# Fitting a nanobody to the helical face of a DUF2249 protein

The helical face of this DUF2249 domain-containing protein from Oxalobacteraceae poses a problem of mixed chemistry. Aliphatic and aromatic side chains lie between acidic residues and arginines, so a binder must cover nonpolar surface while accommodating both kinds of charge.

Target sequence: MRTSTPADDPLQWPATLLDVGGLEAPEPMVRILEALDTLPERGSLRVLIDREPHPLYRVLERYEFRHRTCPTGDGRYELLIWQVPLSSAA

Starting nanobody: QVQLVESGGGLVQAGGSLRLSCAASRSDFHFATMGWYRQAPGKQRELVADILYGGRKRYADSVKGRFTIARDNAKNTAYLQMNSLKPEDTAVYYCNAELVGYTLIELWGQGTQVTVSS

Here is the predicted structure of the unmutated complex.
């Protein structure tokens, strides 16, 4: 039986870790935005951040990124960001 | 307190080129996005191009391959190189940027006329 490869599941892609905890505004968002430019076609960005970055979400949608944000249980958040490659999205 | 200053518009013949500039009045702010929208008479304002802080770009389908957007984060300035201009590119071009603070604050320039004669 043929199965999808890990390359077809963005949650399985290699993740770059970005810890912006403890930084004052606007630095957390600036660091995230910088990292998006270097995000590999089949890679993800995992962000540790003190506050949920609601304003970022509309920017992500406009540039066709996807995200998942989860609380970490210590009052912080973990944000996973990725982009589906156009040629392999089917 | 921060303004977007636009320049570079004008009249050009079809096939010609123009370069628009949009500079923030202060360099100590960060902008998540900078870009241009345009509005022709009787039409709705539409995205032309914008560019994310890190350099990712978006273009309207109608300008892909003809227009190139860039930004210089040190100067908080964006540039739109418009090549192979067509009469349908005639519009007022408005610079748009999103200032990063505790939230994102949207700013608009005054608009600059681009007229492409056949």
């Amino acid at each position: 039986m043929r199965t999808s490869t890990p390359a077809d599941d963005p949650l399985q892609w290699p993740a770059t870790l970005l810890d912006v905890g403890g930084l004052e505004a606007p630095e957390p968002m600036v660091r995230i935005l910088e990292a998006l430019d270097t995000l590999p076609e089949r890679g993800s960005l995992r962000v540790l951040i003190d506050r949920e970055p609601h304003p970022l979400y509309r920017v992500l949608e406009r540039y066709e990124f996807r995200h998942r944000t989860c609380p970490t249980g210590d009052g912080r958040y973990e944000l996973l960001i990725w982009q589906v490659p156009l040629s392999s999205a089917a | 307190q921060v303004q977007l200053v636009e320049s570079g518009g004008g009249l050009v013949q079809a096939g010609g080129s123009l370069r628009l500039s949009c500079a923030a009045s202060r360099s100590d702010f960060h902008f998540a996005t900078m870009g241009w929208y345009r509005q022709a008479p009787g039409k709705q304002r539409e995205l032309v191009a914008d560019i994310l802080y890190g350099g990712r770009k978006r273009y309207a389908d109608s300008v892909k391959g003809r227009f190139t957007i860039a930004r210089d984060n040190a100067k908080n300035t964006a540039y739109l190189q418009m090549n192979s201009l067509k009469p349908e590119d005639t519009a007022v071009y408005y610079c748009n940027a999103e200032l990063v603070g505790y939230t994102l604050i949207e700013l608009w320039g005054q608009g600059t006329q681009v007229t492409v004669s056949s």

All structures and binding outcomes described here were computed, not measured. Residues are numbered sequentially along each chain, without an antibody numbering scheme. Every substitution was in the nanobody, and each trial was built on, and compared with, the best design so far.

## CDR2 and its neighbours

In trial 1, Gly54Leu + Arg56Ile was predicted to impair binding. In CDR2, Leu54 packed against target Asp37 and hydrogen-bonded to it through its backbone. Ile56 still touched target Tyr63 and Phe65, but lacked the arginine's hydrogen bonds to target Gln83 and the backbone of Leu36 and Leu39.

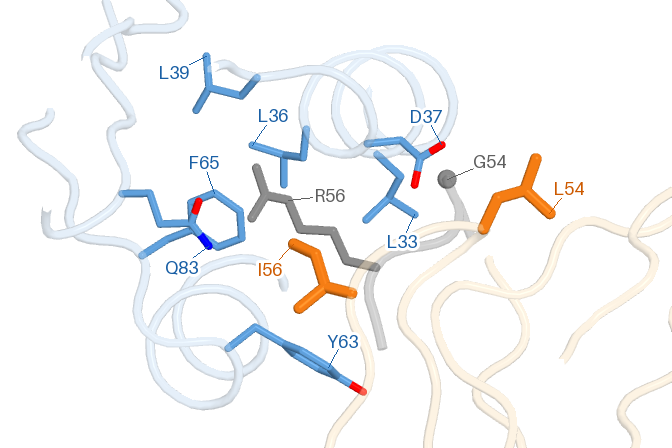
Gly54Leu + Arg56Ile near target Asp37, Tyr63 and Phe65, with old side chains gray, new ones orange and target residues blue. Here and below, any dashes link polar atoms that lie close in one sampled model; the text follows the consensus of the predictions, so the two can differ.

Leu52Val + Tyr53Gly, in trial 2, gave a far poorer predicted binder. Leu52 had rested on target Tyr63, and Tyr53 on target Val30, Leu33 and Glu34. Shrinking both probably removed too much packing surface, and the complex could not be modelled reliably.

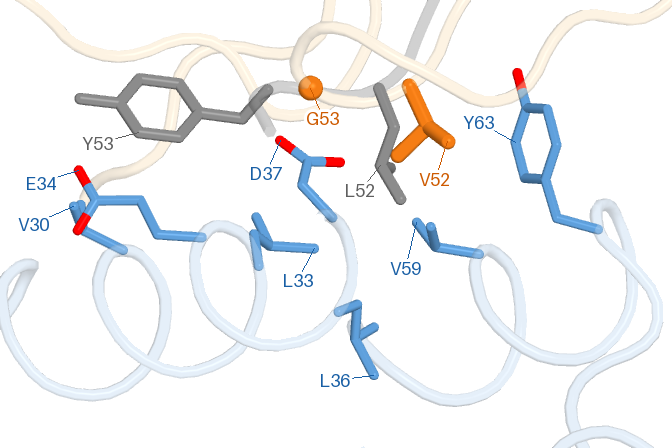
Leu52Val + Tyr53Gly near target Val30, Leu33, Glu34 and Tyr63.

Trial 3, Lys57Thr + Tyr102Thr, was predicted to be neutral. Position 57 only grazed target Tyr63 with either side chain, while Thr102 in CDR3 settled against target Ala25, which the tyrosine had merely brushed. Both positions appeared peripheral.

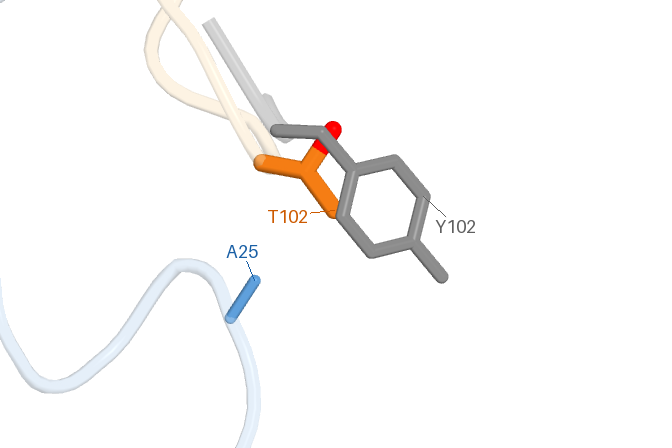
Tyr102Thr beside target Ala25.

Thr33Arg + Ile51Val was predicted to be deleterious in trial 4. Val51 preserved the backbone hydrogen bond to target Tyr63. In CDR1, however, Arg33 pressed against target Arg62, which the threonine had hardly reached, so charge repulsion was a plausible cause.

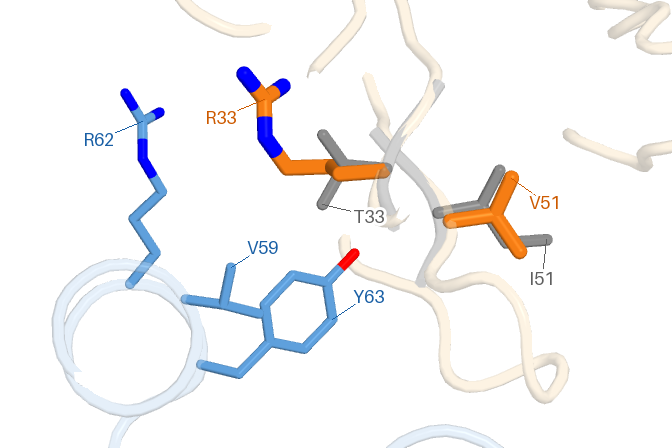
Thr33Arg + Ile51Val near target Val59, Arg62 and Tyr63.

Arg56Ile + Lys57Thr left predicted binding essentially unchanged in trial 5. Ile56 again gave up the arginine's hydrogen bonds while staying against target Tyr63 and Phe65. Those bonds therefore seemed dispensable, which pointed to Leu54 as the likelier liability in trial 1.

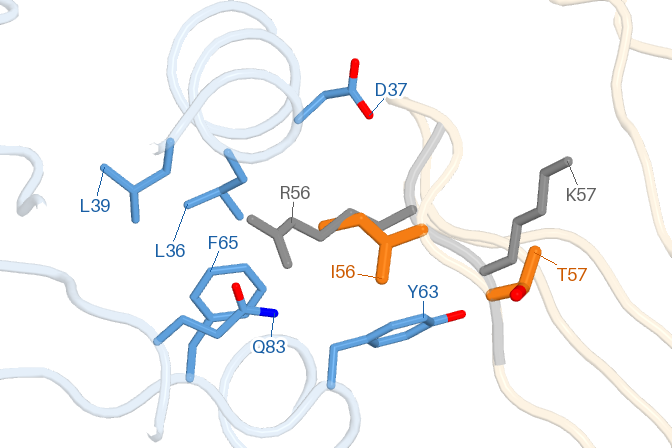
Arg56Ile + Lys57Thr near target Tyr63, Phe65 and Gln83.

In trial 6, His30Met + Leu52Tyr was predicted to impair binding severely. Met30 added target Leu33 to the histidine's contact with Val30, and Tyr52 reached beyond target Tyr63 to Leu33, Leu36 and Val59. Yet binder Tyr53 lost target Val30 and Leu33, suggesting that the new side chains displaced a neighbour.

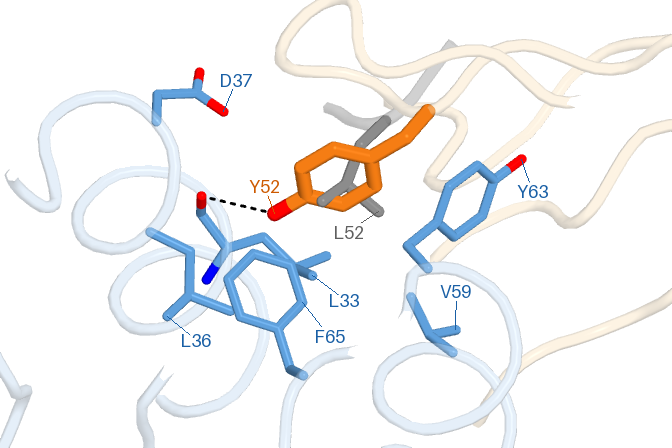
Leu52Tyr among target Leu33, Leu36, Val59 and Tyr63.

Trial 7, Gly54Leu + Gly55Lys + Arg56Ile, produced a better predicted binder and was carried forward. Where the glycines had scarcely met the target, the backbones of Leu54 and Lys55 both hydrogen-bonded to its Asp37, and Lys55 also packed against that residue. Only Gly55Lys distinguished this design from trial 1, so it made the difference in this setting, perhaps by favoring a loop shape that presented its backbone to the carboxylate.

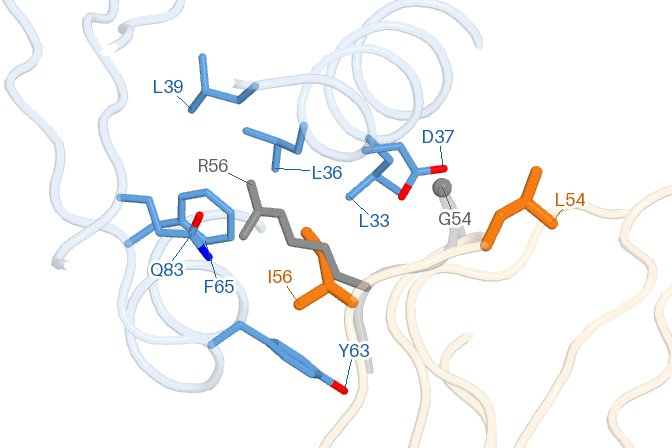
Arg56Ile and Gly54Leu near target Asp37, Tyr63 and Phe65.

## The surface around target Asp37, Arg62 and Tyr63

Tyr53Lys + Arg58Met was predicted to be strongly deleterious in trial 8. Lys53 kept the tyrosine's contacts with target Leu33 and Asp37 but lost Glu34. Met58 still packed on target Arg62 and Tyr63, without the arginine's like charge. These modest changes did not explain so large a loss.

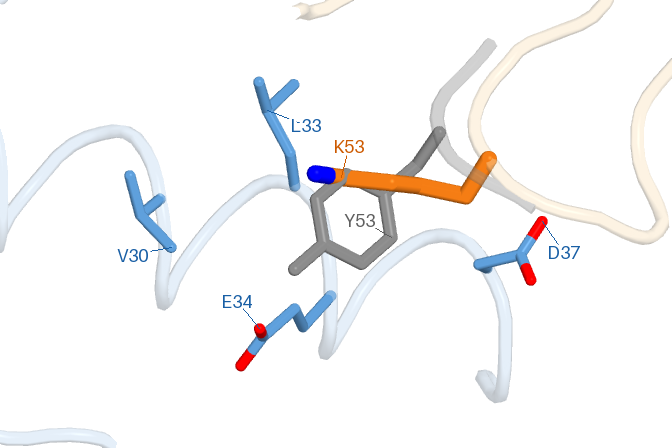
Tyr53Lys near target Leu33, Glu34 and Asp37.

In trial 9, Thr33Val + Tyr53Asp was predicted to improve binding, and this became the best design so far. Val33 exchanged the threonine's hydrogen bonds to target Arg62 and Tyr63 for nonpolar packing on Tyr63. Asp53 stayed against target Leu33 and Asp37, despite sharing the latter's charge. The contacts offered no clear reason for the gain.

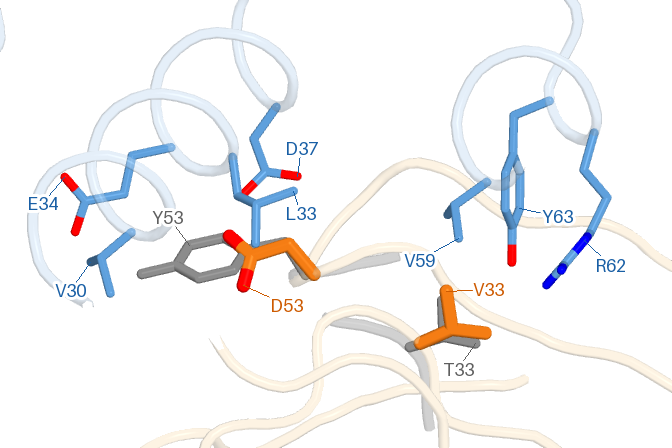
Thr33Val + Tyr53Asp near target Leu33, Asp37, Arg62 and Tyr63.

Trial 10, Asp50Trp + Leu99Ile, yielded a much poorer predicted binder. Position 99 made no lasting contact before or after. Trp50 touched target Tyr63 but lost the aspartate's hydrogen bond to it. The nanobody shifted, and its Leu52 left target Leu33 and Tyr63, probably because the indole needed more room.

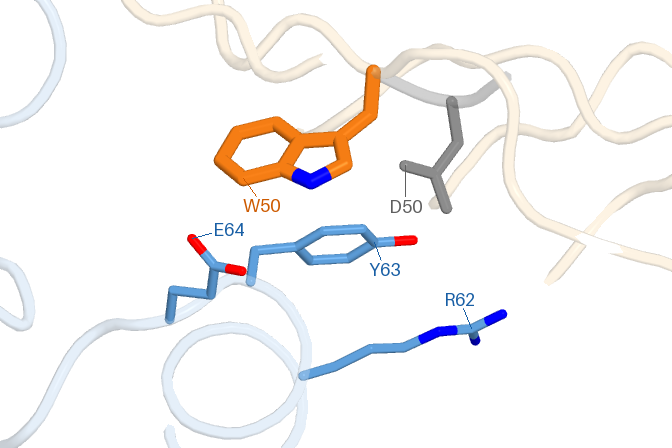
Asp50Trp near target Arg62, Tyr63 and Glu64.

Ile51Val + Arg58Lys was predicted to impair binding in trial 11. Position 51 remained marginal, but Lys58 largely lost the arginine's packing on target Arg62 and Tyr63, and binder Glu98 lost its salt bridge to Arg62. A flat guanidinium group can stack against such side chains, which may have outweighed the repulsion.

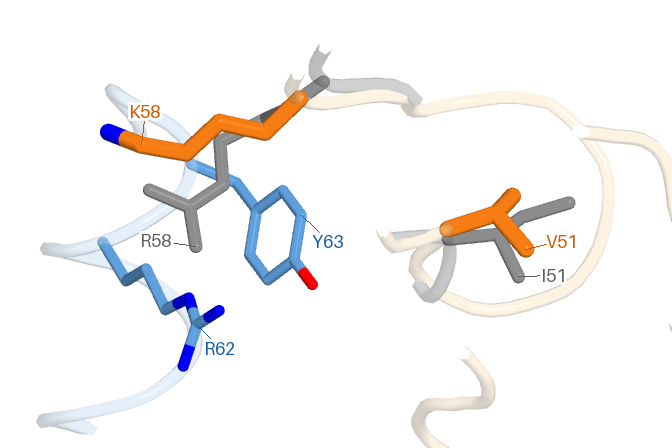
Ile51Val + Arg58Lys near target Arg62 and Tyr63.

For Val33Ile + Lys55Arg, in trial 12, the prediction was a far poorer binder. Arg55 reproduced the lysine's contacts with target Asp37. Ile33 extended beyond target Tyr63 to Val59 and Arg62, while binder Leu52 and Asp53 both lost target Leu33. The extra carbon may have wedged CDR2 away, although it was not tested alone.

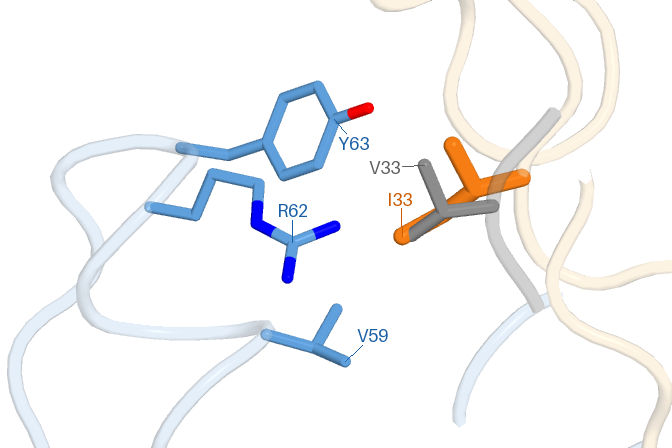
Val33Ile near target Val59, Arg62 and Tyr63.

## CDR3 and the adjoining CDR2 surface

Leu99Ile + Val100Ile was predicted to be beneficial in trial 13, and both substitutions were retained. Val100 had by then no stable contact, whereas Ile100 reached a hydrophobic patch formed by target Met29, Pro55, Leu56 and Val59. Binder Leu104 also gained contact with Val59. Since position 99 still made no lasting contact, the longer side chain at 100 was the likelier contributor.

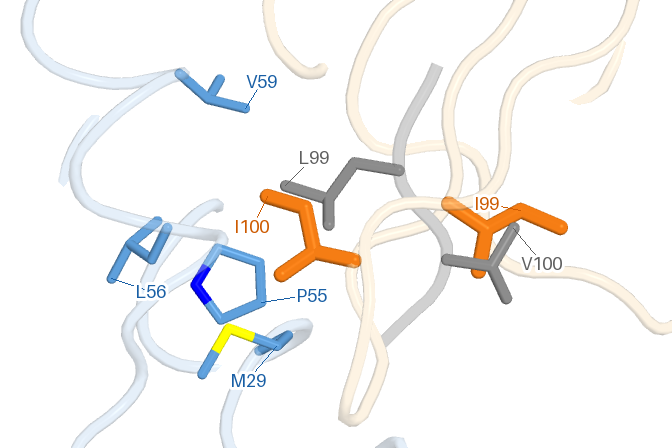
Leu99Ile + Val100Ile near target Met29, Pro55, Leu56 and Val59.

In trial 14, Arg58Lys + Leu104Arg was predicted to impair binding greatly. Lys58 again barely reached target Arg62 and Tyr63. Arg104 gave up the leucine's packing on target Val59 and brought positive charge close to the target's own Arg58. Lost packing and repulsion may both have contributed.

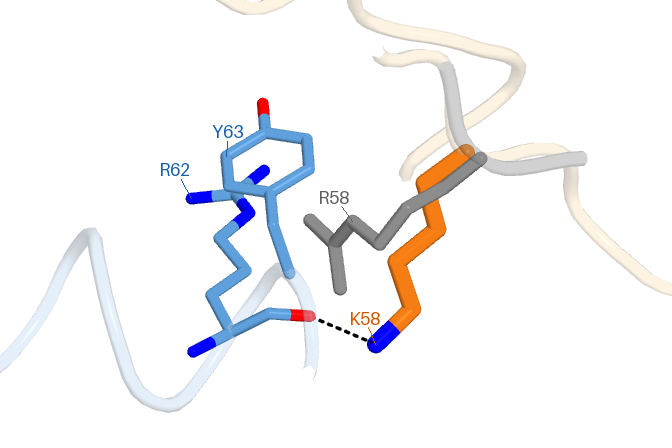
Binder Arg58Lys near target Arg62 and Tyr63.

Leu52Tyr + Thr103Ile made a far poorer predicted binder in trial 15, and no dependable binding geometry emerged. Thr103 had only skimmed target Pro55, whereas Leu52 had packed on target Leu33 and Tyr63. As in trial 6, the bulky ring was the more obvious suspect.

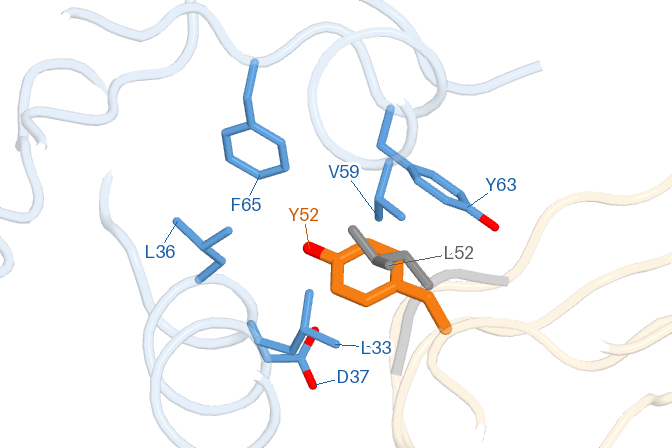
Leu52Tyr near target Leu33, Leu36, Val59 and Tyr63.

Trial 16, Leu52Phe + Leu54Val, was predicted to be highly deleterious. Phe52 added target Leu36, Val59 and Phe65 to the leucine's partners, but binder positions 54 and 55 both lost their backbone hydrogen bonds to target Asp37. Either the ring or the β-branched valine could have distorted the loop.

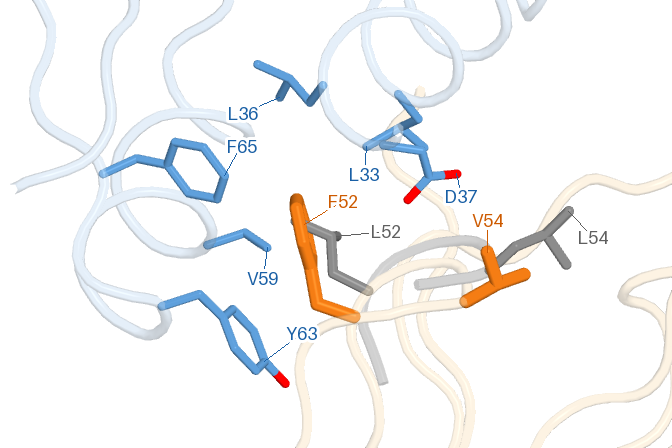
Leu52Phe + Leu54Val near target Leu33, Asp37, Tyr63 and Phe65.

In trial 17, Val33Thr + Asp53Asn was predicted to be neutral and was not adopted. Thr33 packed on target Tyr63 as valine had, and Asn53 replaced a like-charge contact with a hydrogen bond to target Asp37. Meanwhile, binder Ile100 moved from target Pro55, Leu56 and Val59 toward Pro26 and Val30, so its exact placement seemed flexible.

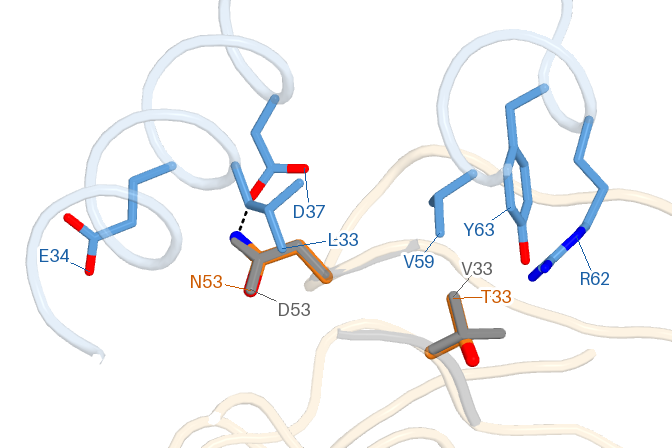
Val33Thr + Asp53Asn near target Leu33, Asp37 and Tyr63.

## The whole interface

The best design overall came from trial 13 and was a far better predicted binder than the starting nanobody, with a confidently modelled interface. It carried Thr33Val + Tyr53Asp + Gly54Leu + Gly55Lys + Arg56Ile + Leu99Ile + Val100Ile.

Final sequence: QVQLVESGGGLVQAGGSLRLSCAASRSDFHFAVMGWYRQAPGKQRELVADILDLKIKRYADSVKGRFTIARDNAKNTAYLQMNSLKPEDTAVYYCNAEIIGYTLIELWGQGTQVTVSS

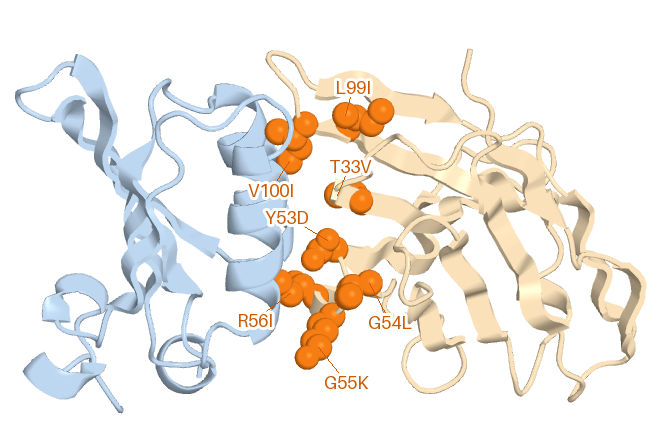
The final complex, with the target pale blue, the binder pale orange and side chains that differ from the start as orange spheres.

The predictions favored an interface centred on target Tyr63, surrounded by a small valine or threonine at binder position 33, a hydrogen-bonding Asp50, and packing from Leu52, Ile56 and Arg58. At target Asp37, they favored backbone hydrogen bonds from binder Leu54 and Lys55, with aspartate or asparagine alongside at 53. The hydrophobic patch around target Val59 suited aliphatic side chains at binder positions 100 and 104, while binder Glu98 paired with target Arg62.

Because substitutions came in groups, the warnings remained inferences. The predictions disfavored valine or an aromatic ring at binder position 52, larger residues at 33 or 50, glycine or lysine at 53, replacement of the arginine at 58, and new positive charge beside target Arg58 or Arg62. Added bulk was favored where it appeared to fill free space, and disfavored where neighbouring residues lost their hold on the target.